The surface that the binder covered on the Katanin p80 subunit C-terminal domain-containing protein, from Mesangiospermae, was largely helical: a patch of leucine, isoleucine, valine and methionine side chains bordered by polar and charged groups. The binder was a helical minibinder of 87 residues.

Target sequence: MTLDTCTSLLPILTALLGSDMDQHLSVSLDMLLKLVRMYGSPIYSSLSAPASVGVDIEAEQSRCFVELEKVKACLPSLSRRGGLVAKSVLELNLAFQEVSS

Starting binder: PTLEELQAAVPDDLNEAELIAQIEKFERRLKSLASKLQRAKRRAKKNGLQGNHGAEAEMNGYIQKMYIVMSHLQWLERRLAAVRAAN

This is the structural model for those sequences.
Amino acid sequence: MTLDTCTSLLPILTALLGSDMDQHLSVSLDMLLKLVRMYGSPIYSSLSAPASVGVDIEAEQSRCFVELEKVKACLPSLSRRGGLVAKSVLELNLAFQEVSS
Amino acid sequence: PTLEELQAAVPDDLNEAELIAQIEKFERRLKSLASKLQRAKRRAKKNGLQGNHGAEAEMNGYIQKMYIVMSHLQWLERRLAAVRAAN
């Protein structure tokens, strides 16, 4: 799956995190977990060093990074729901930590 | 179709180019489902003040299909990585 496709999917999945339905939340969190595990390491590892402005690959990676950071911003409030949603949030937070190291 | 049915439809002996073609096929499918989900969500929002179980059921259908297609893509990507490592 291309980085462009990943970046285009993230806003759609993030919008599902605003749902009141636990079914939508659980499946959306599982899909986000797949994306972070598959593509998160290239995004976060590329940001560990200063890079020259104007590289098209870096611009594409920066757009994906922005969308991933929006996902992270939703997670604290979702963890307060408890149950299976909170477990999925924990897994997703751990995945973000893994790809950031 | 179930994830098992999708996986069973893929021959065990696909080469790198054939696996890339499979990944591109299902990537297009995933984008199509995402567009349908967005349209369904807009319909549900338009009707949301009055409740609409049909729109919610439609959204659920697209969400489940997206999950299955993403799982299949993940499996195809792992197969592609294995083929590349063998070459």
């Amino acid at each position: 799956m291309t980085l462009d496709t990943c970046t285009s999917l993230l806003p759609i999945l993030t919008a599902l995190l605003g749902s009141d339905m636990d079914q939508h939340l659980s499946v959306s969190l599982d899909m986000l977990l797949k994306l972070v595990r598959m593509y998160g390491s290239p995004i976060y590892s590329s940001l560990s060093a200063p890079a020259s402005v104007g590289v098209d690959i870096e611009a594409e990676q920066s757009r994906c990074f922005v969308e991933l950071e929006k996902v992270k911003a939703c997670l604290p409030s979702l963890s307060r729901r408890g149950g299976l949603v909170a477990k999925s949030v924990l897994e997703l937070n751990l995945a973000f930590q893994e790809v950031s190291s | 179709p179930t994830l098992e049915e999708l996986q069973a439809a893929v021959p065990d002996d696909l080469n790198e180019a054939e696996l890339i073609a499979q990944i591109e096929k299902f990537e297009r499918r995933l984008k199509s489902l995402a567009s349908k989900l967005q349209r369904a969500k807009r319909r549900a929002k338009k009707n949301g003040l009055q409740g609409n179980h049909g729109a919610e059921a439609e959204m659920n259908g697209y969400i489940q299909k997206m999950y299955i297609v993403m799982s299949h893509l993940q499996w195809l990507e792992r197969r592609l990585a294995a083929v590349r490592a063998a070459n």

At the start, the binder's second helix lay against target M1, T2, T5, L9, I12 and L16, while its third helix covered target M21, H24, V27, D30, M31, K34 and L35. Every structure and outcome described here came from computational prediction, and none was measured in an assay. Each trial changed the current lead, initially the starting binder, and was judged against it.

## Trial 1: Positions 30, 31 and 38

The predicted interaction suffered greatly with L30->K/K31->M/Q38->S. Binder L30 had rested on target L9, K31 had hydrogen-bonded to target T5, and Q38 had touched target I12. The variant could not be placed reliably and was dropped. A charge beside a target leucine was a plausible cause, though no change was tested alone.

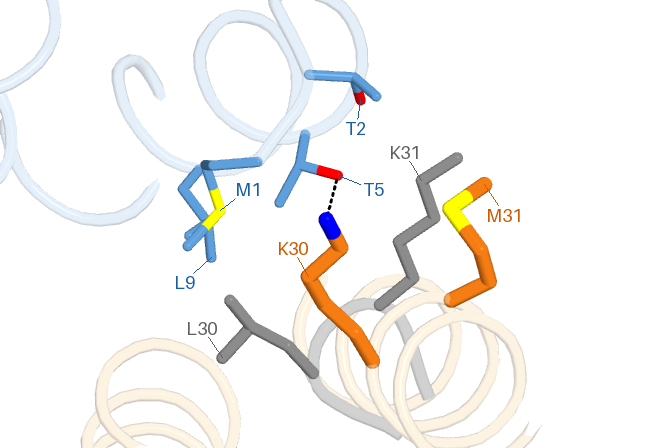
L30->K/K31->M near target M1, T2, T5 and L9, with old side chains in gray, new ones in orange and target residues in blue. Only one of the repeated predictions is pictured each time, with dashes for its possible hydrogen bonds; the description keeps to bonds found in a majority of the models.

## Trial 2: Position 56

Relative to the current lead, E56->Q made predicted binding neither stronger nor weaker. Glutamine leaned on target M21 as glutamate had, suggesting that the charge mattered little in this pose. The change was not kept.

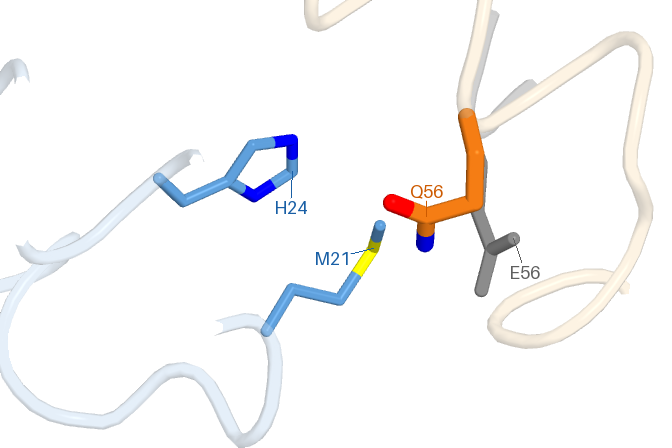
E56->Q beside target M21 and H24.

## Trial 3: Positions 41 and 56

The pair K41->Y/E56->Q roughly matched the current lead in the prediction and was set aside. Binder K41 had only grazed target A15, whereas tyrosine covered both I12 and A15. However, binder Q56 held no steady contact and binder L37 moved from target L16 to I12, so gains and losses may have cancelled.

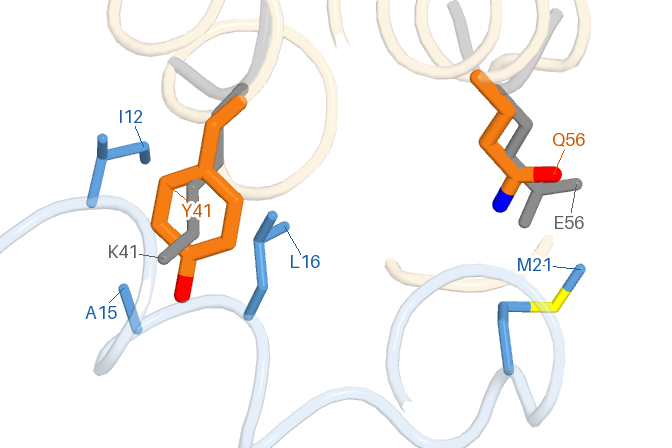
K41->Y/E56->Q with target I12, A15, L16 and M21.

## Trial 4: Positions 41, 60 and 71

The modelled interaction was essentially unaffected by K41->R/N60->L/S71->D. Arginine reached target A15, leucine traded a hydrogen bond to target H24 for packing against Q23 and H24, and aspartate turned a hydrogen bond with target K34 into a salt bridge. Surface charge pairs often barely repay the cost of shedding water, which may have applied here. Nothing was retained.

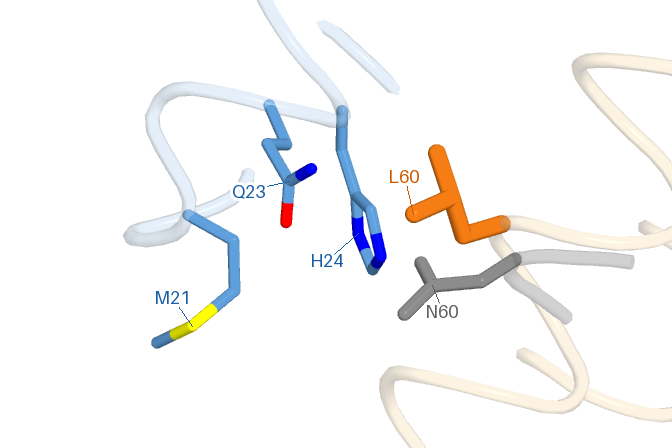
N60->L near target M21, Q23 and H24.

## Trial 5: Positions 34 and 64

A34->G/Q64->T left computed binding about as strong as before, and the current lead stood. Binder A34 had only brushed target L9 and I12, and binder Q64 target Q23 and V27. The smaller replacements touched even less, but there was probably little to lose.

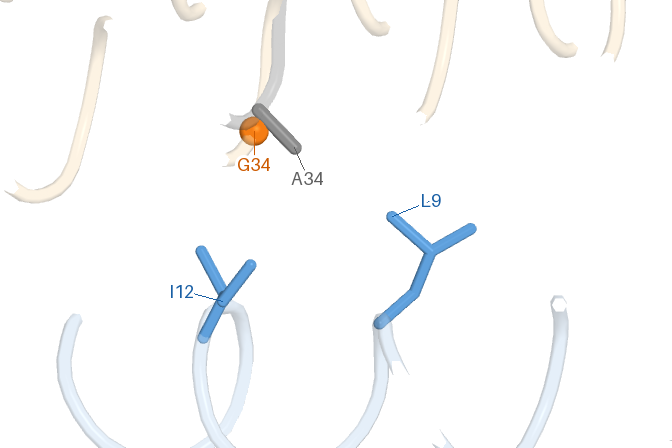
A34->G opposite target L9 and I12.

## Trial 6: Position 60

N60->R was predicted to perform on a par with the current lead and was not adopted. Asparagine had both packed against and hydrogen-bonded to target H24, which arginine scarcely reached. That bond therefore appeared dispensable.

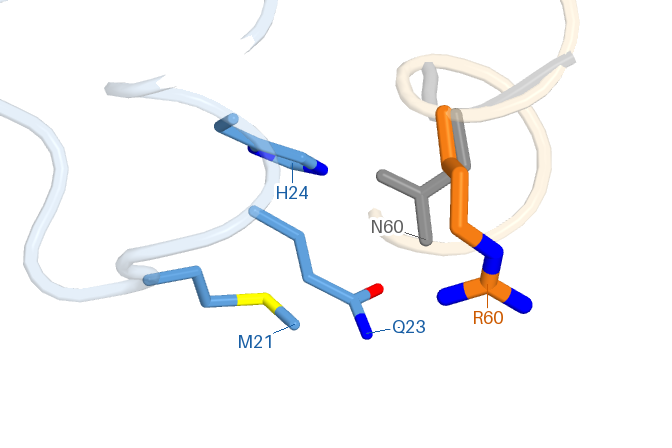
N60->R near target M21, Q23 and H24.

## Trial 7: Positions 37 and 64

The predicted interaction hardly changed with L37->I/Q64->V, and neither was kept. Isoleucine preserved leucine's contact with target L16, as might be expected of a similar hydrophobic group, while valine found no steady partner. Binder S71 lost its hydrogen bond to target K34 without evident cost.

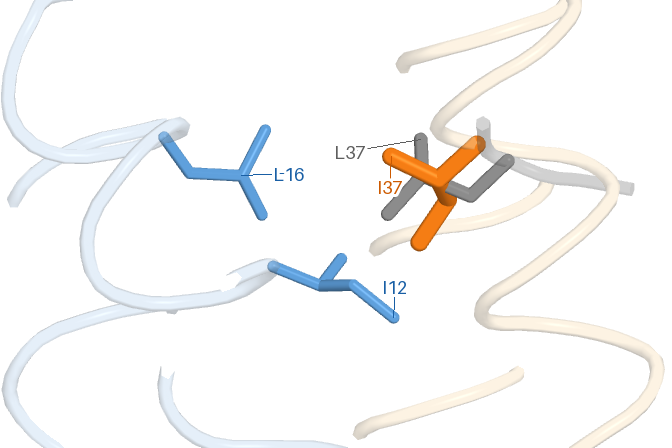
L37->I beside target I12 and L16.

## Trial 8: Positions 74 and 77

Relative to the current lead, Q74->F/E77->F made predicted binding stronger. Binder Q74 had hydrogen-bonded to target K34, and E77 to the backbone of target M1. Now F74 lay against target K34, R37 and M38, and F77 against target M38 and Y39, while binder E27 switched its hydrogen bonding from target T2 to Y39.

Methionine, tyrosine and the carbon stems of basic residues all offer surface to an aromatic ring, and burying it probably outweighed the lost polar bonds. Both changes were carried forward.

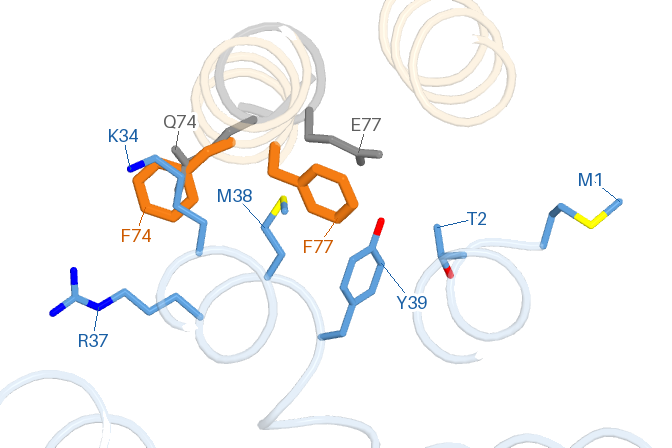
Q74->F/E77->F with target M1, K34, R37, M38 and Y39.

## Trial 9: Positions 67 and 74

Y67->F/F74->L came out level with the current lead in the calculation and was passed over. Without its hydroxyl, binder residue 67 lost a hydrogen bond to target D30 but still covered V27 and M31. Leucine retained contact with target R37 and M38. Nonpolar packing seemed sufficient at both sites.

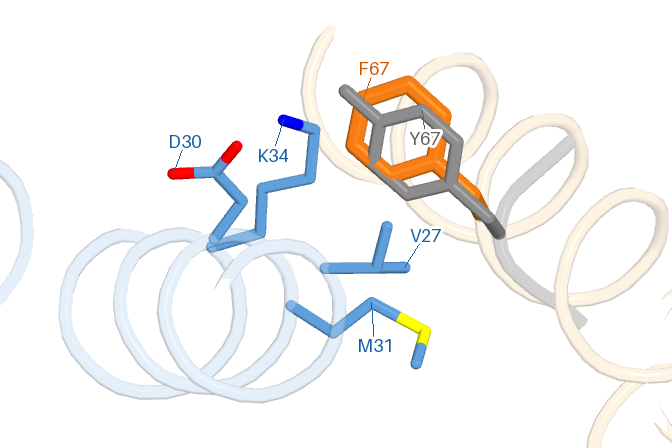
Y67->F among target V27, D30, M31 and K34.

## Trial 10: Positions 70 and 74

The modelled interaction suffered severely with M70->Y/F74->L, which was rejected. Binder M70 had nestled among target M31, K34 and L35. Tyrosine reached target L9 and hydrogen-bonded to the M31 backbone, but binder E27 and K31 lost contacts, and L74 did not reach target R37. Since L74 had been tolerated in trial 9, the likelier cause was a rigid ring displacing flexible methionine.

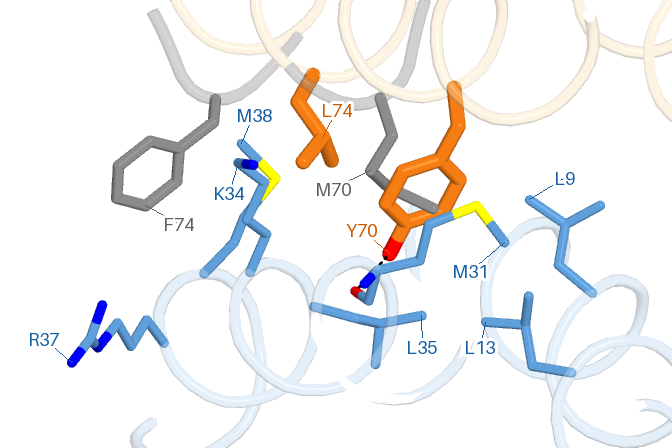
M70->Y/F74->L with target L9, M31, K34, L35, R37 and M38.

## Trial 11: Positions 27 and 73

E27->K/L73->D made expected binding far weaker and was discarded. Lysine still touched target T5 but lacked glutamate's hydrogen bond to target Y39. Binder residue 73, formerly skimming target M38, now skimmed M1, and binder F74 and F77 lost target R37 and Y39, respectively. Either the charge reversal or a carboxylate near this nonpolar cluster could have been responsible.

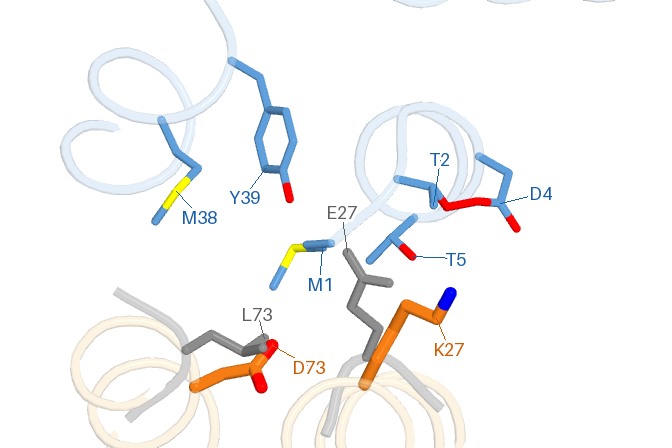
E27->K/L73->D near target M1, T5, M38 and Y39.

## Trial 12: Positions 71, 74 and 77

The set S71->D/F74->Q/F77->E fell far short of the current lead in the prediction. Aspartate formed a salt bridge with target K34 and glutamate regained the target M1 backbone, but Q74 had no steady partner. These polar contacts apparently could not replace the packing around target M38, and both phenylalanines stayed.

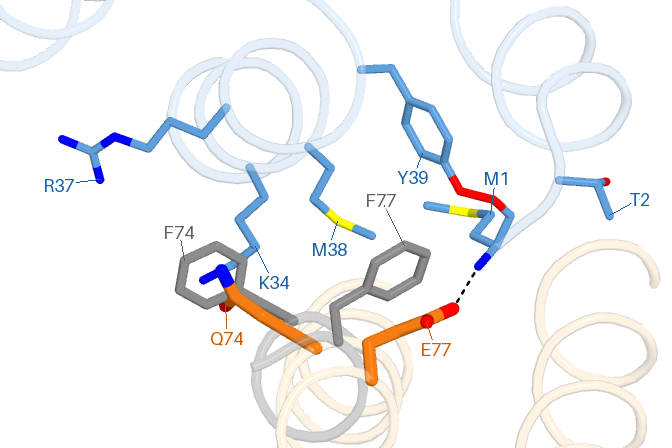
F74->Q/F77->E with target M1, K34, R37, M38 and Y39.

## Trial 13: Position 41

The predicted interaction benefited from K41->Y, which joined the current lead. Where lysine had hardly met target A15, the ring covered I12 and A15, probably shielding them from water. The same change had brought no gain in trial 3, alongside E56->Q and before the phenylalanines, so its value seemed to depend on context.

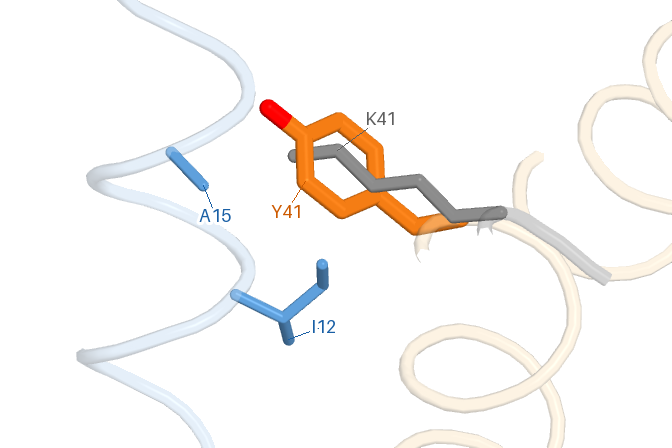
K41->Y beside target I12 and A15.

## Trial 14: Positions 27, 38 and 70

E27->H/Q38->M/M70->R made computed binding much weaker and was not kept. No dependable pose emerged, so new contacts could not be read. Binder M70 had been surrounded by target M31, K34, L35 and M38, an unpromising setting for a positive charge, although losing the bond from binder E27 to target Y39 may also have mattered.

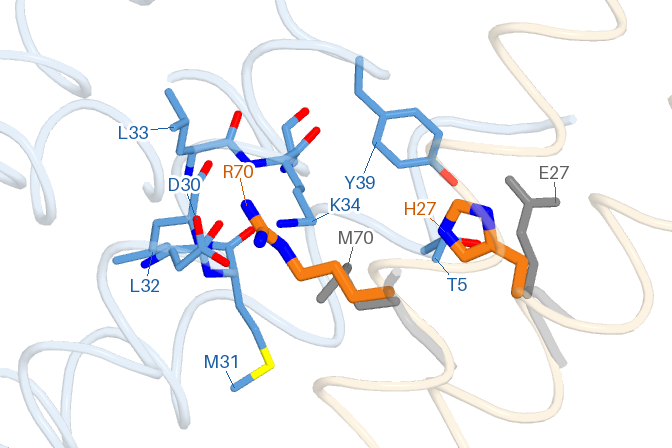
E27->H/M70->R laid onto the earlier pose, near target T5, M31, K34, L35 and Y39.

## Trial 15: Positions 34, 60 and 74

A34->N/N60->I/F74->Q was predicted to match the current lead and did not replace it. In a shifted pose, binder residue 34 left target L9 and hydrogen-bonded to S8, while isoleucine exchanged a bond to target H24 for packing on L16, Q23 and H24. Glutamine lost target R37 but bonded to K34 and still touched M38. The exchanges may have balanced.

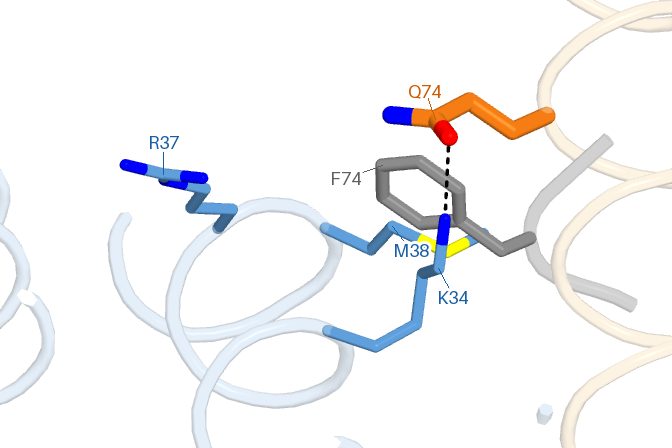
F74->Q beside target K34, R37 and M38.

## Trial 16: Positions 27 and 37

The modelled interaction deteriorated sharply with E27->I/L37->M, and the current lead remained. Binder E27 had contacted target T5 and Y39, and binder L37 target I12, but the variant had no trustworthy placement. Every variant replacing E27 had fared badly, hinting that this pose relied on it, though it was never changed alone.

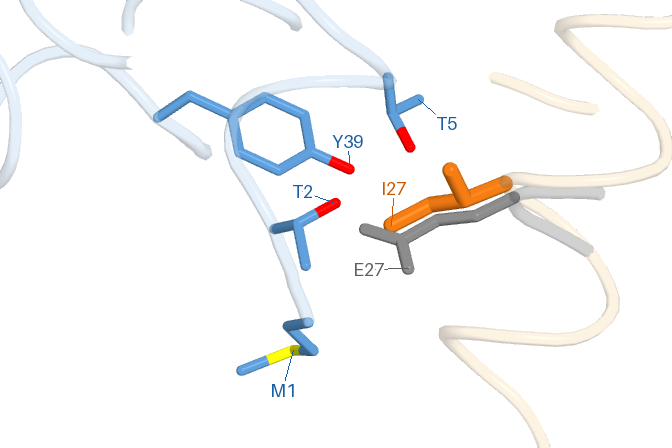
E27->I laid onto the earlier pose, near target M1, T2, T5 and Y39.

## Trial 17: Positions 38, 56 and 60

Relative to the current lead, Q38->H/E56->Q/N60->I strengthened predicted binding, and all three were kept. Binder Q38 and E56 had made only glancing contacts. Histidine now hydrogen-bonded to target S8 and pressed on I12, while glutamine bonded to target S19 and H24 and rested on L16. Isoleucine gave up asparagine's bond to target H24 to cover H24 and V27.

The pose shifted, bringing binder L49 onto target A15 and binder H53 to target D20, while binder E27 let go of target T5 and Y39. Neither Q56 nor I60 had improved earlier variants, so the gain may have come from H38 or from the combination.

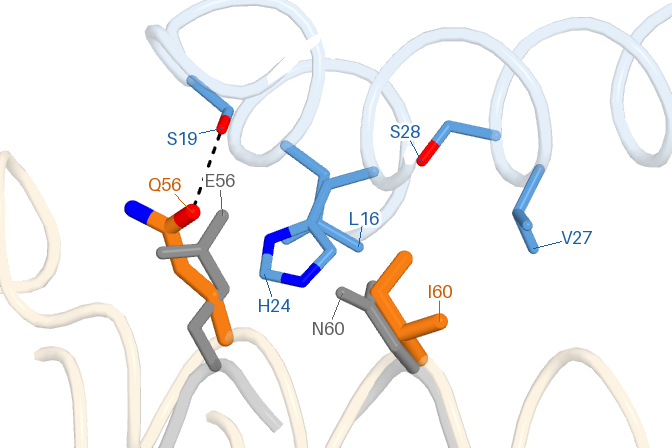
E56->Q/N60->I with target L16, S19, H24 and V27, the old binder laid onto the new pose.

## Trial 18: Position 57

A57->L about equalled the current lead in the prediction and was left out. Both side chains merely grazed target H24, so the added bulk apparently found nothing to fill.

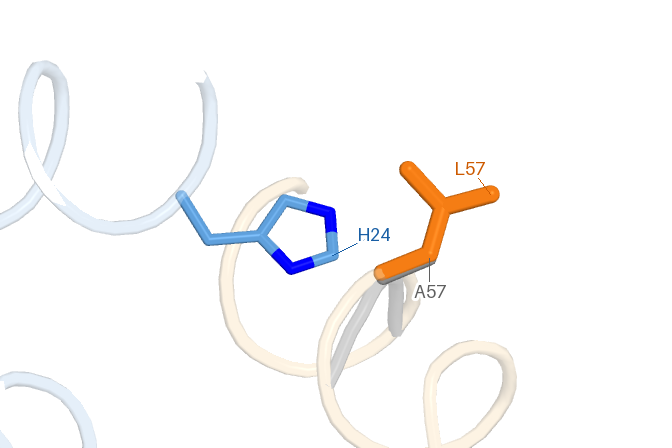
A57->L near target H24.

## Trial 19: Position 49

The predicted interaction suffered with L49->G, so leucine stayed. This binder loop residue had rested on target A15, whereas glycine made no lasting contact. The pose moved, with binder H38 losing target S8 and binder E27 returning to target T5 and Y39. Leucine probably steadied the newer pose through packing, by restraining the loop, or both.

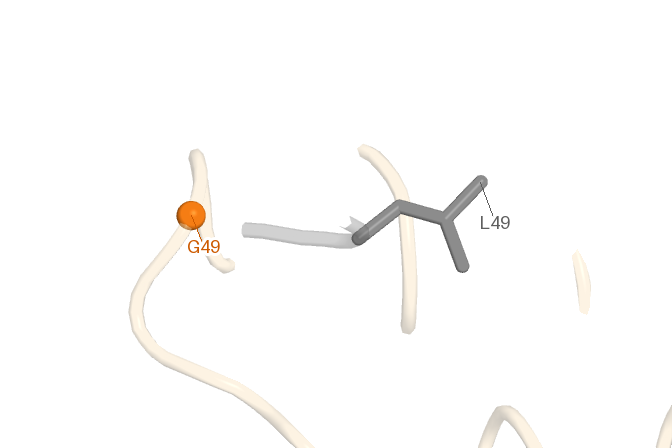
L49->G, with the old binder laid onto the new pose.

## What the predictions favored

The best design was that of trial 17, carrying Q38->H/K41->Y/E56->Q/N60->I/Q74->F/E77->F. Its interface was confidently modelled, and its predicted binding was far better than at the start.

Final binder: PTLEELQAAVPDDLNEAELIAQIEKFERRLKSLASKLHRAYRRAKKNGLQGNHGAQAEMIGYIQKMYIVMSHLFWLFRRLAAVRAAN

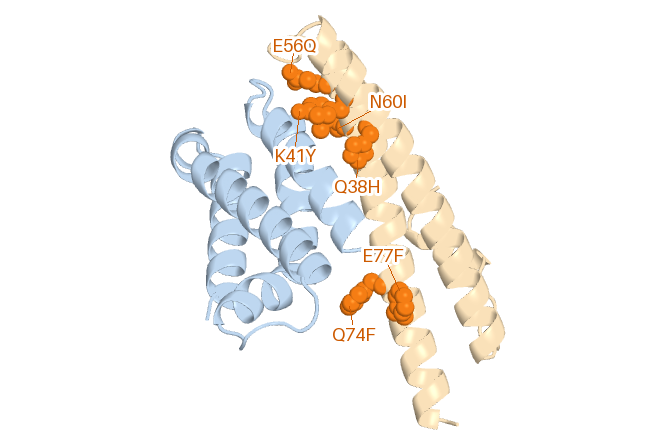
The final complex, with the target pale blue, the binder pale orange and side chains that differ from the start as orange spheres.

The predictions favored a nonpolar center, with binder I60, I63, Y67 and a flexible M70 covering the target helix around V27, M31 and K34. Binder L37, an aromatic residue at 41 and leucine at 49 covered target I12 and A15, while binder L30, M59 and M66 met target M1, L16 and L9, respectively. At the rim, the favored design used side chains able both to pack and to hydrogen-bond: H38 to target S8, H53 to target D20, and Q56 to target S19 and H24.

Some preferences were established only in the earlier pose. Paired phenylalanines at 74 and 77 helped around target M38, and binder E27 seemed important, yet none of these was among the final design's main contacts. The changes to avoid were glycine at 49 and, on the evidence of combined changes, tyrosine or arginine at 70, charges at 30 or 73, and replacement of E27 while it engaged the target. Neither variant that added a salt bridge to target K34 was predicted to bind better, whereas every predicted gain came with new packing against the target's nonpolar surface.